# A minibinder against a PrcB C-terminal domain-containing protein

## The target surface

The binder covers a surface built mostly from β-strands, with a helix and several loops at its margins. Aromatic and aliphatic side chains lie among charged ones, and one strand offers backbone groups for hydrogen bonding. This surface belongs to a PrcB C-terminal domain-containing protein from a Gemmatimonadota bacterium. All structures and binding outcomes here come from computation, not experiment.

Target sequence: MICGGMVLALACHRGPEPLAPVLPTERVYYDDGPAFRDSVRMVVEDSATWKRVWARATSTQPSPPPRPEVDFPSEILLVVAAGRMAPGDQIHVDSVGVKGDFFFVVVRTTVECRPLVADVYPLEIVRVRRTGKAVAFAERRDKGANCQ

Starting binder, 66 residues: NEEEEDDFKAATIKLPSRTFVIPKRQLLALDDEEIRRLAEEFTDDEEDFEQLVESLLRDREEFRRQ

Folding the sequences together gives this model.
């Protein structure tokens, strides 16, 4: 296997492969209620889509918070939902960067191996600068401290 | 359900080394050469590259039929 487009004599051992830090992200929302029961990887590029996503993300709350403002000419949102997981499990946008003609998003799902006494459905929404490039997600799955 | 189809759909490709996901809307906007370039950037060996290209082309065709 060739690491980083260079042939090396060293073995290519991998933890997560973060992209070079190119774009900062800011969390807009995090929840693990059952609003997104299936895995989701989504890019939100306009207010109409954001209204639908927010309505769904907060649909299990009796008094949902106001929809955060987003400046879509300059920003997009990344929506990552893990689907059904166990208590303590989490999902995060770990890093975001430009690679070639593409905007790559590293998504980290961390499992804690806690007893399945209830289902959780982790969801993170982050904002990031708009690049105009097509977006793809690279998935990483880690074991948390309780799963060692 | 109809509000879930285009906004929430994505292609998920499980390779031996990692999982790749691309939203339906993003994948539908790529032509064949762009798909190959994406696969080159994402993979480090020929078998993963060929598997990713084949899977993306198949999933794009499936999305086009919906």

The binder's first helix lies against target Phe36, Val40, Met42 and Arg52. Its second strand pairs with the target backbone at Phe137 and Glu139, and its third helix covers target Phe102 and Phe104. Each candidate makes two replacements in the working design, meaning the best binder so far.

## The flanking helices and the paired strand

Candidate 1 combines D7W and A10D. Binder Asp7, in the first helix, rests on target Met42 and forms a salt bridge with Arg52, while Ala10, in the binder's first strand, grazes target Arg41. With these replacements, the predicted hold on the target loosens, and neither is kept. Trp7 spreads over target Met42, Thr49, Arg52 and Val53, and Asp10 remains peripheral. The added packing may not repay the lost salt bridge.

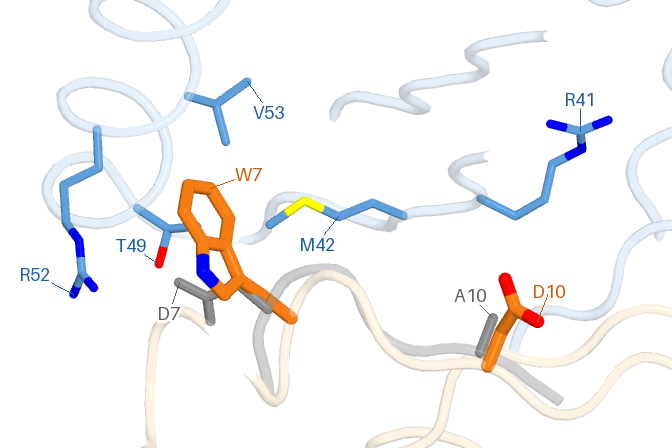
D7W and A10D near target Arg41, Met42 and Arg52, with old side chains gray, new ones orange and target residues blue. In every panel, a dashed line is a polar contact in that particular model; the text goes by what most predictions agree on, which may be fewer bonds.

Candidate 2 carries R18Q and E41L. Binder Arg18, in the second strand, has no stable partner, and Glu41, in the third helix, meets target Lys99 through packing and a backbone hydrogen bond. The variant's modelled grip is about as tight as before, so the working design stands. Leu41 contacts target Lys99, Phe102 and Phe104 but loses the hydrogen bond, possibly an even trade. Gln18 only skims the target, and binder Phe20 shifts from target Ala136 to Ala138.

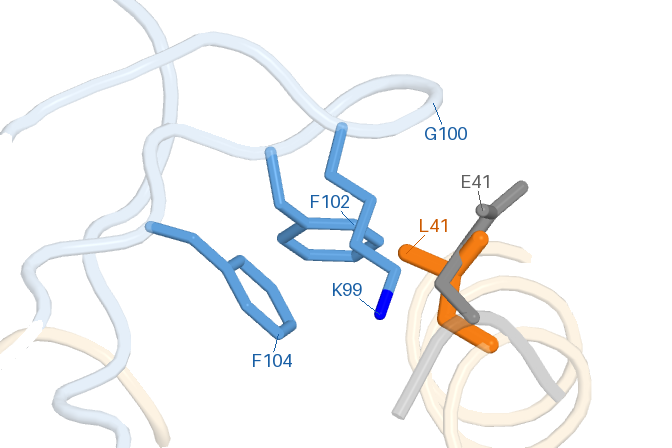
E41L beside target Lys99, Phe102 and Phe104.

Candidate 3 introduces V21T and R37K. Binder Val21 pairs with the backbone of target Phe137 and touches Arg41 and Glu139, while Arg37, in the third helix, forms a salt bridge with target Asp101. In silico, the pair should raise affinity greatly, and both enter the working design. Thr21 preserves the strand pairing and adds a hydrogen bond to target Glu139, whereas Lys37 gives up the salt bridge to lie against target Phe102. Threonine keeps valine's strand-favoring branched shape and offers a hydroxyl to charged neighbors, a plausible advantage, although neither replacement is tested alone.

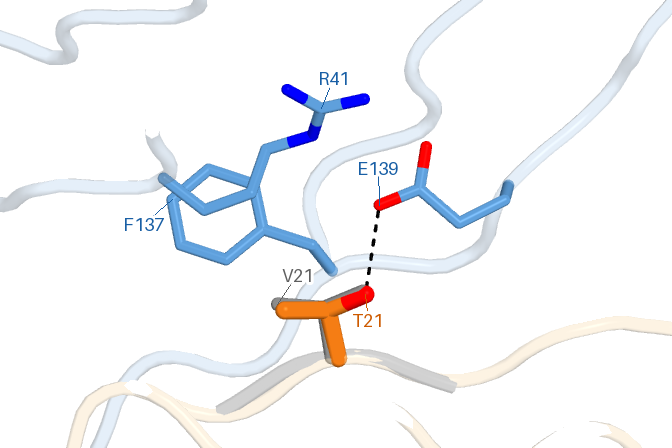
V21T among target Arg41, Phe137 and Glu139.

## The helical contacts and nearby loops

Candidate 4 makes F8R and A10S. Binder Phe8 occupies the hydrophobic patch of target Phe36, Val40 and Met42, and Ala10 brushes target Arg41. This binder is predicted to underperform the working design and is set aside. Arg8 loses target Met42 and approaches Arg56, while Ser10 makes no lasting contact. Charge repulsion and poorer coverage of the patch probably outweigh a contact gained between binder Leu30 and target Phe102.

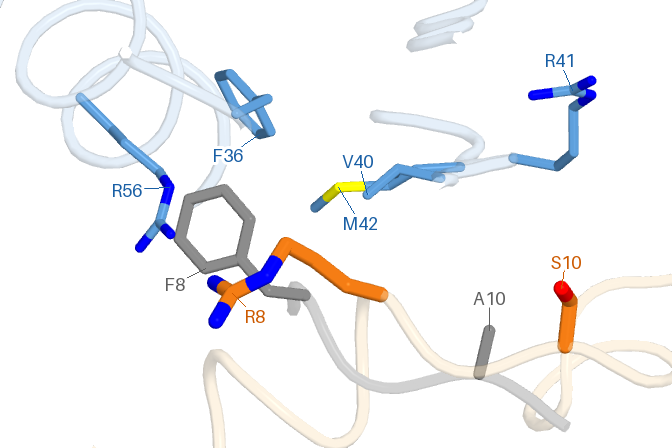
F8R and A10S with target Phe36, Val40, Arg41, Met42 and Arg56.

Candidate 5 joins D7S to D44E. Binder Asp7 engages target Met42 and Arg52, and the binder's loop residue Asp44 lightly meets target Arg14, Gly15 and Pro16. The computed annotation is strongly affinity-reducing, and the pair is dropped. Glu44 settles against target Gly15 and Pro16, but Ser7 hardly reaches Met42 and has no salt bridge. Weakening both interactions at position 7 is the likelier cause.

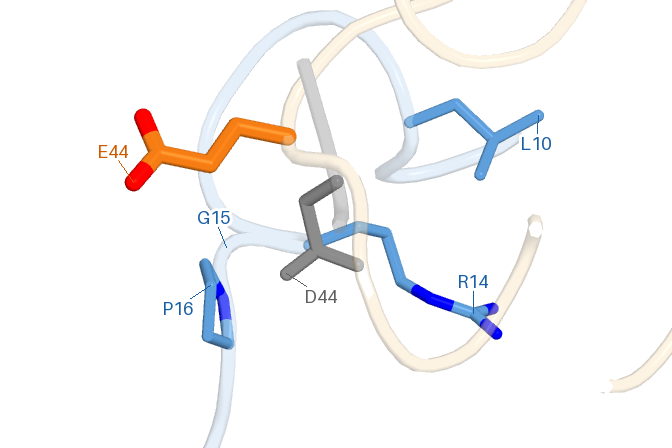
D44E near target Arg14, Gly15 and Pro16.

Candidate 6 alters the third helix with L38K and F42Y. Binder Leu38 covers target Phe102 and Phe104, and Phe42 covers target Phe104 and Ala138. Modeling suggests that the binder loses much of its affinity, so the working design is unchanged. The variant cannot be placed reliably on the target, leaving its contacts unknown. A charge and a hydroxyl may be costly to bury against this nonpolar surface.

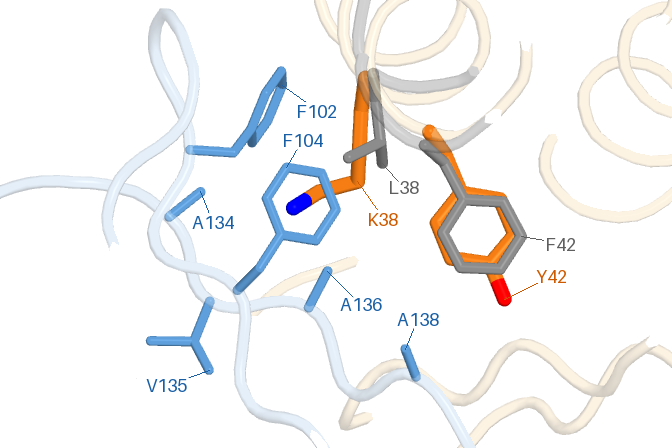
L38K and F42Y with target Phe102, Phe104 and Ala138.

Candidate 7 contains D7L and I22L. Binder Asp7 contacts target Met42 and Arg52, while Ile22, in the second strand, just reaches target Val135. The predicted hold loosens sharply, and both are discarded. Leu7 lies against target Met42 and Thr49, and Leu22 against target Ala136. As with tryptophan, hydrophobic contact at position 7 seems a poor substitute for the salt bridge, though losing a β-branched strand residue may also matter.

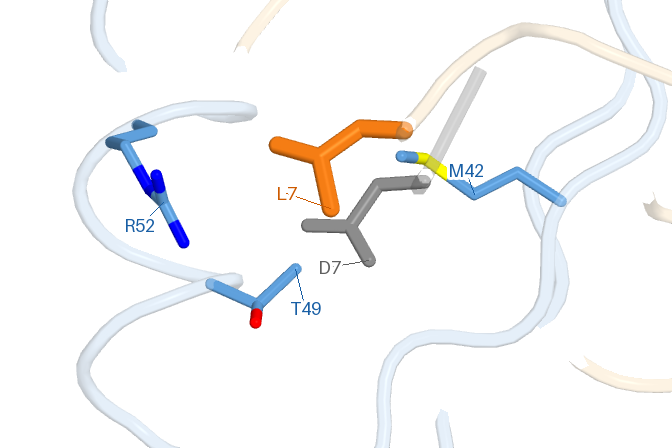
D7L beside target Met42, Thr49 and Arg52.

Candidate 8 pairs L30I with K37P. Binder Leu30, in a loop, skims target Phe102 and Ala134, and binder Lys37 leans on the same phenylalanine. The modelled grip is far looser than before, and the pair is not retained. No dependable bound arrangement emerges. Proline lacks the amide hydrogen needed within a helix, so it may distort the segment carrying binder Leu38 and Phe42.

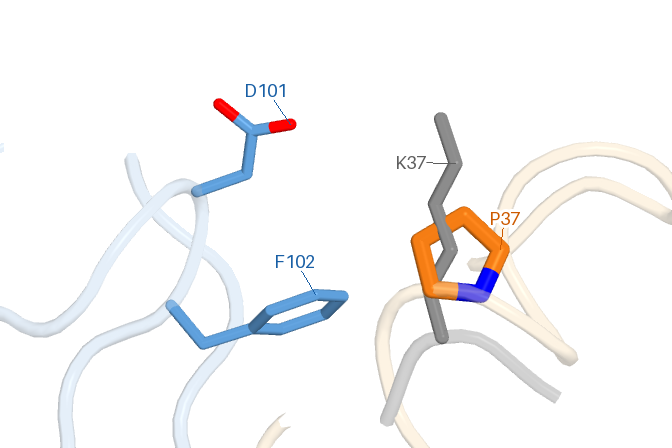
K37P next to target Asp101 and Phe102.

Candidate 9 tests F8Y and E41K. Binder Phe8 sits on target Phe36, Val40 and Met42, while Glu41 now touches target Phe102 and Phe104 and makes its backbone hydrogen bond to Lys99. In silico, these replacements should lower affinity, and neither is adopted. Tyr8 keeps the same partners. Lys41 retains the hydrogen bond but leaves the aromatic pair for a salt bridge with target Glu17, and binder Asp44 gains contact with target Gly15. Either the lost aromatic packing or a hydroxyl on the hydrophobic patch could be responsible.

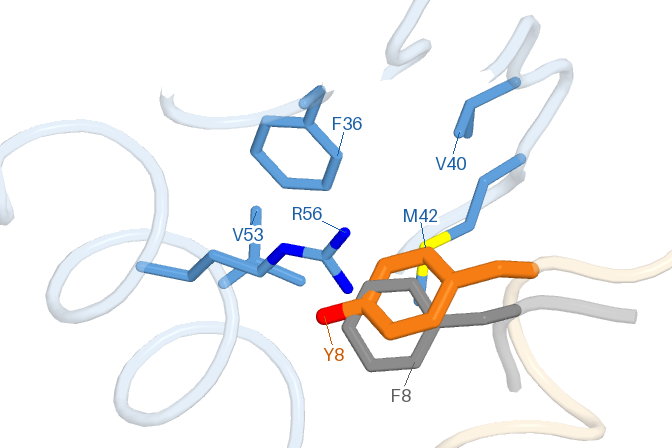
F8Y against target Phe36, Val40 and Met42.

## The region around target Val135 and Phe137

Candidate 10 combines P23F and F42V. Binder Pro23, in the second strand, rests against target Phe137, and Phe42 against target Phe104 and Ala138. This binder is predicted to fall far short of the working design, which stays in place. Its position on the target is uncertain. Phenylalanine may crowd the space that proline fits, while valine may be too short to cover target Phe104.

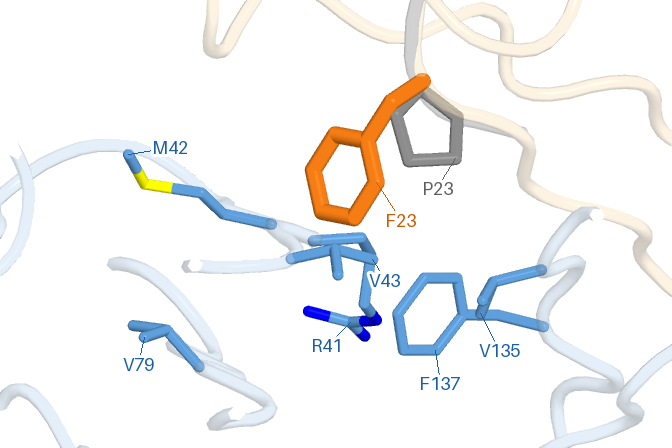
P23F, with the variant laid onto the earlier design's pose, near target Arg41, Val135 and Phe137.

Candidate 11 brings Q26F and L30Y. Binder Gln26, in the second helix, touches target Val135 and hydrogen-bonds to its backbone, while Leu30 lies at the fringe of target Phe102 and Ala134. The prediction classes the pair as strongly affinity-reducing, and it is left behind. The model gives no trustworthy contacts. Phenylalanine cannot supply glutamine's side-chain hydrogen bond, and two added rings may be hard to accommodate.

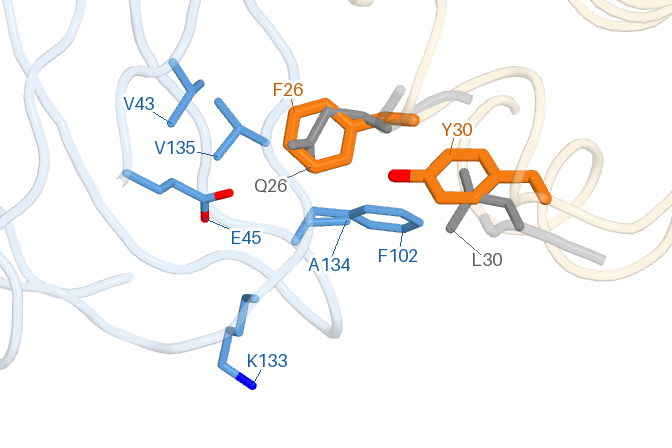
Q26F and L30Y with target Phe102, Ala134 and Val135.

Candidate 12 carries E4K and P23F. Binder Glu4, in the first helix, lies against target Arg52, and Pro23 against target Phe137. Modeling suggests a large loss of affinity, and neither is carried forward. The binding mode is again unresolved. Lys4 could be repelled by the target's helical arginines, but a second setback involving Phe23 casts suspicion on bulk at that position.

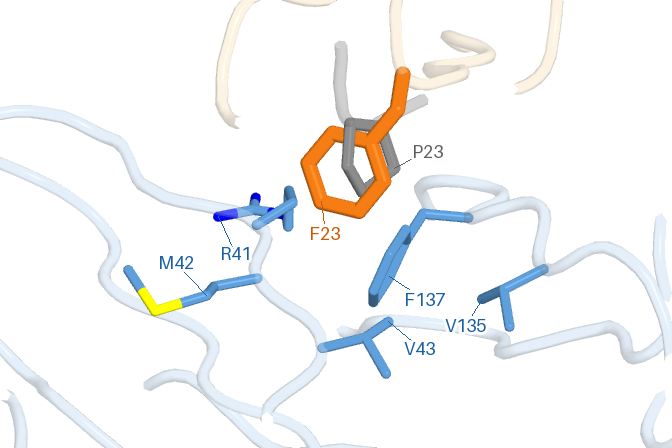
P23F among target Arg41, Val43, Val135 and Phe137.

## The hydrophobic patches and the adjoining strands

Candidate 13 makes A10R and K37P. Binder Ala10 has a glancing contact with target Arg41, and Lys37 rests on target Phe102. The computed hold loosens greatly, so the working design remains. No reliable complex is obtained. Helix disruption by proline would fit both candidates containing it, although Arg10 might also repel target Arg41.

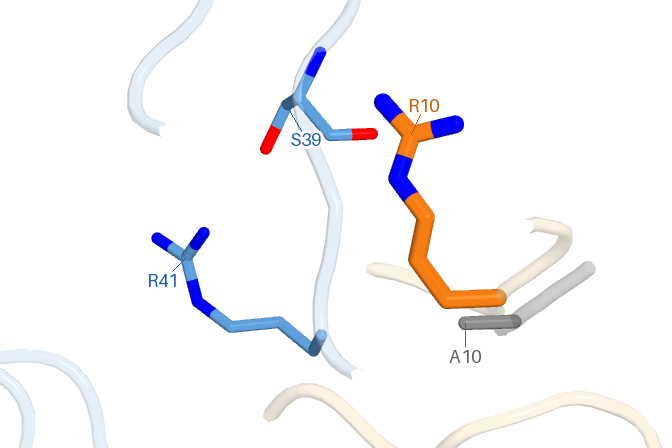
A10R near target Ser39 and Arg41.

Candidate 14 introduces F8D and F42Y. The two binder phenylalanines cover separate target patches, Phe36, Val40 and Met42 for the first and Phe104 and Ala138 for the second. The expected grip is much looser, and the pair is rejected. Asp8 forms a salt bridge with target Arg56 but loses Phe36, Tyr42 keeps the old partners, and binder Leu30 gains target Phe102. The cost of stripping water from polar groups at both patches may exceed these gains.

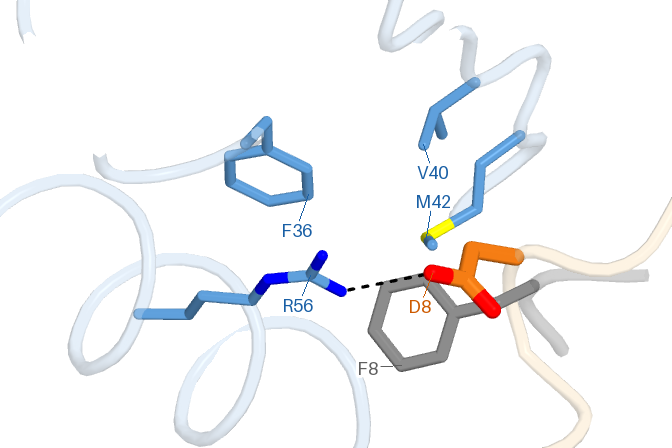
F8D with target Phe36, Val40, Met42 and Arg56.

Candidate 15 joins F8M to T19V. Binder Phe8 contacts target Phe36, Val40 and Met42, while Thr19 lies against target Glu139 and pairs with its backbone. In silico, the replacements should raise affinity, and both join the working design. Met8 contacts target Phe36, Val40 and Arg56, and Val19 preserves threonine's interactions. A flexible, uncharged side chain may fit the patch better, and valine suits a strand, but the contacts do not show which matters more.

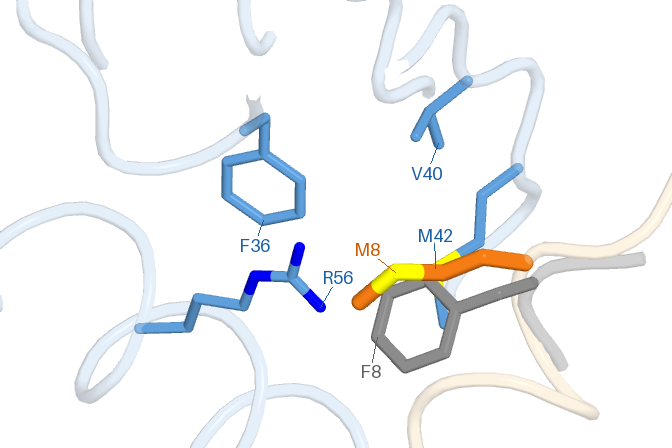
F8M with target Phe36, Val40, Met42 and Arg56.

Candidate 16 contains D7E and P23T. Binder Asp7 engages target Met42 and Arg52, and Pro23 sits on target Phe137. This binder is predicted to perform far below the working design and is not kept. Glu7 preserves the salt bridge but loses target Met42, and Thr23 only grazes Phe137. Binder Gln26 shifts its packing from target Val135 to Ala134. The loss of close fit apparently outweighs new contacts, including a salt bridge from binder Arg25 to target Glu45.

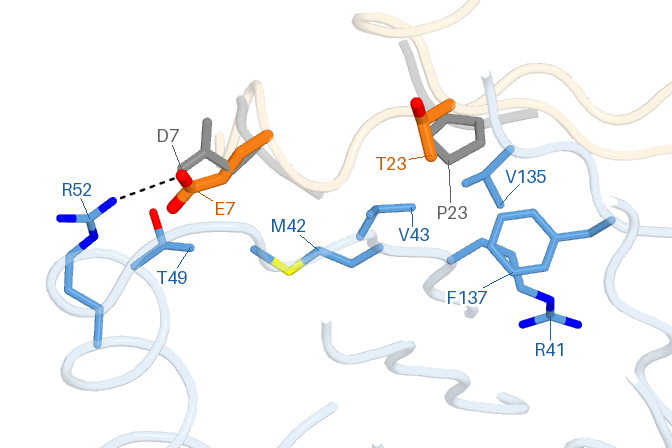
D7E and P23T near target Met42, Arg52 and Phe137.

Candidate 17 tests A10K and F42Y. Binder Ala10 scarcely meets target Arg41, while Phe42 covers target Phe104 and Ala138. The computed annotation is strongly affinity-reducing, and both are dropped. Lys10 lies along target Ser39, Val40 and Arg41 and hydrogen-bonds to the Ser39 backbone, and Tyr42 keeps its neighbors. These contacts do not explain the loss. Every candidate with Tyr42 fares much worse, however, suggesting that its hydroxyl is poorly tolerated.

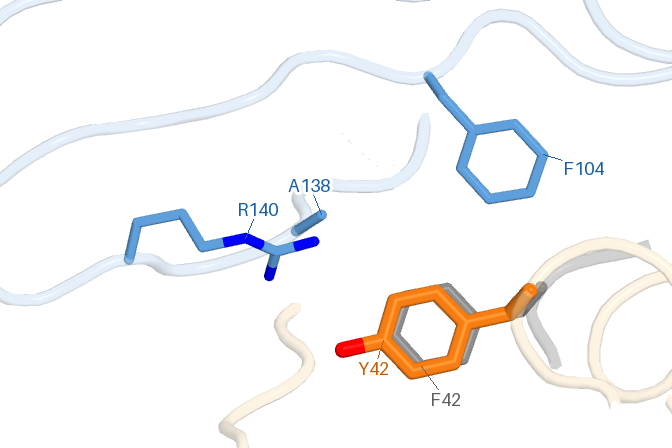
F42Y beside target Phe104, Ala138 and Arg140.

Candidate 18 combines F20L and E34Q. Binder Phe20, in the second strand, rests on target Ala136, and Glu34, in the third helix, brushes target Phe102. Modeling suggests that the binder gains affinity, and both are retained. Leu20 touches target Ala136 and Phe137 only lightly, and Gln34 stays marginal. Elsewhere, binder Leu30 settles on target Phe102, and Lys37 forms a salt bridge with target Asp101. The benefit may be indirect, with a smaller side chain and one less negative charge letting neighboring residues seat better.

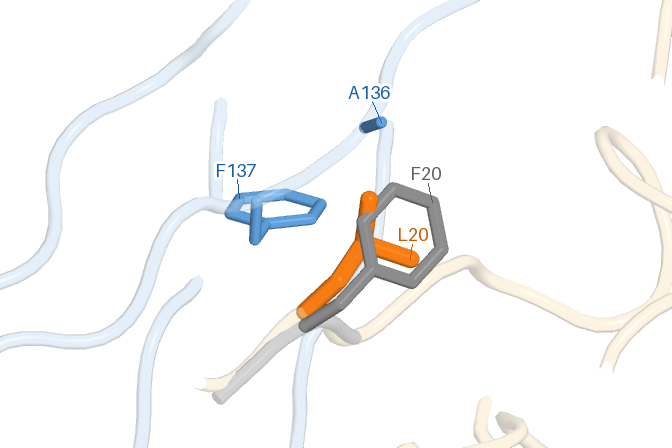
F20L next to target Ala136 and Phe137.

## The whole interface

The best design is candidate 18, which carries F8M, T19V, F20L, V21T, E34Q and R37K. Its interface is modelled with confidence, and its predicted binding is far better than that of the starting binder.

Final sequence: NEEEEDDMKAATIKLPSRVLTIPKRQLLALDDEQIRKLAEEFTDDEEDFEQLVESLLRDREEFRRQ

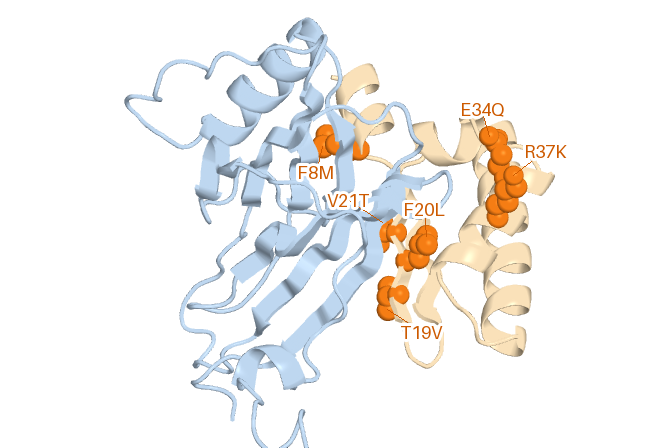
The final complex, with the target pale blue, the binder pale orange and side chains that differ from the start as orange spheres.

Because replacements come in pairs, preferences at single positions are inferences. The predictions favor a binder strand paired with target Phe137 and Glu139, with β-branched residues at binder positions 19 and 21 and a hydroxyl at 21 to reach Glu139. Nearby, they favor the binder's compact Pro23 against target Phe137 and its Gln26 bonded to the backbone of target Val135.

In the binder's first helix, aspartate is preferred at position 7, where it combines contact with target Met42 and a salt bridge to Arg52. Position 8 suits a nonpolar side chain, methionine or phenylalanine, over target Phe36 and Val40. In the third helix, binder Leu38 and Phe42 supply hydrophobic cover for target Phe102, Phe104 and Ala138, helped by Leu30 from the binder's loop. Binder Lys37 reaches both target Asp101 and Phe102.

The predictions argue against charges or hydroxyls at binder positions 8, 38 and 42, a small residue at 42, aromatic rings at 23, 26 and 30, and proline within the third helix. Extra contacts from peripheral binder positions 10 and 44 do not appear to compensate for disturbing the main sites.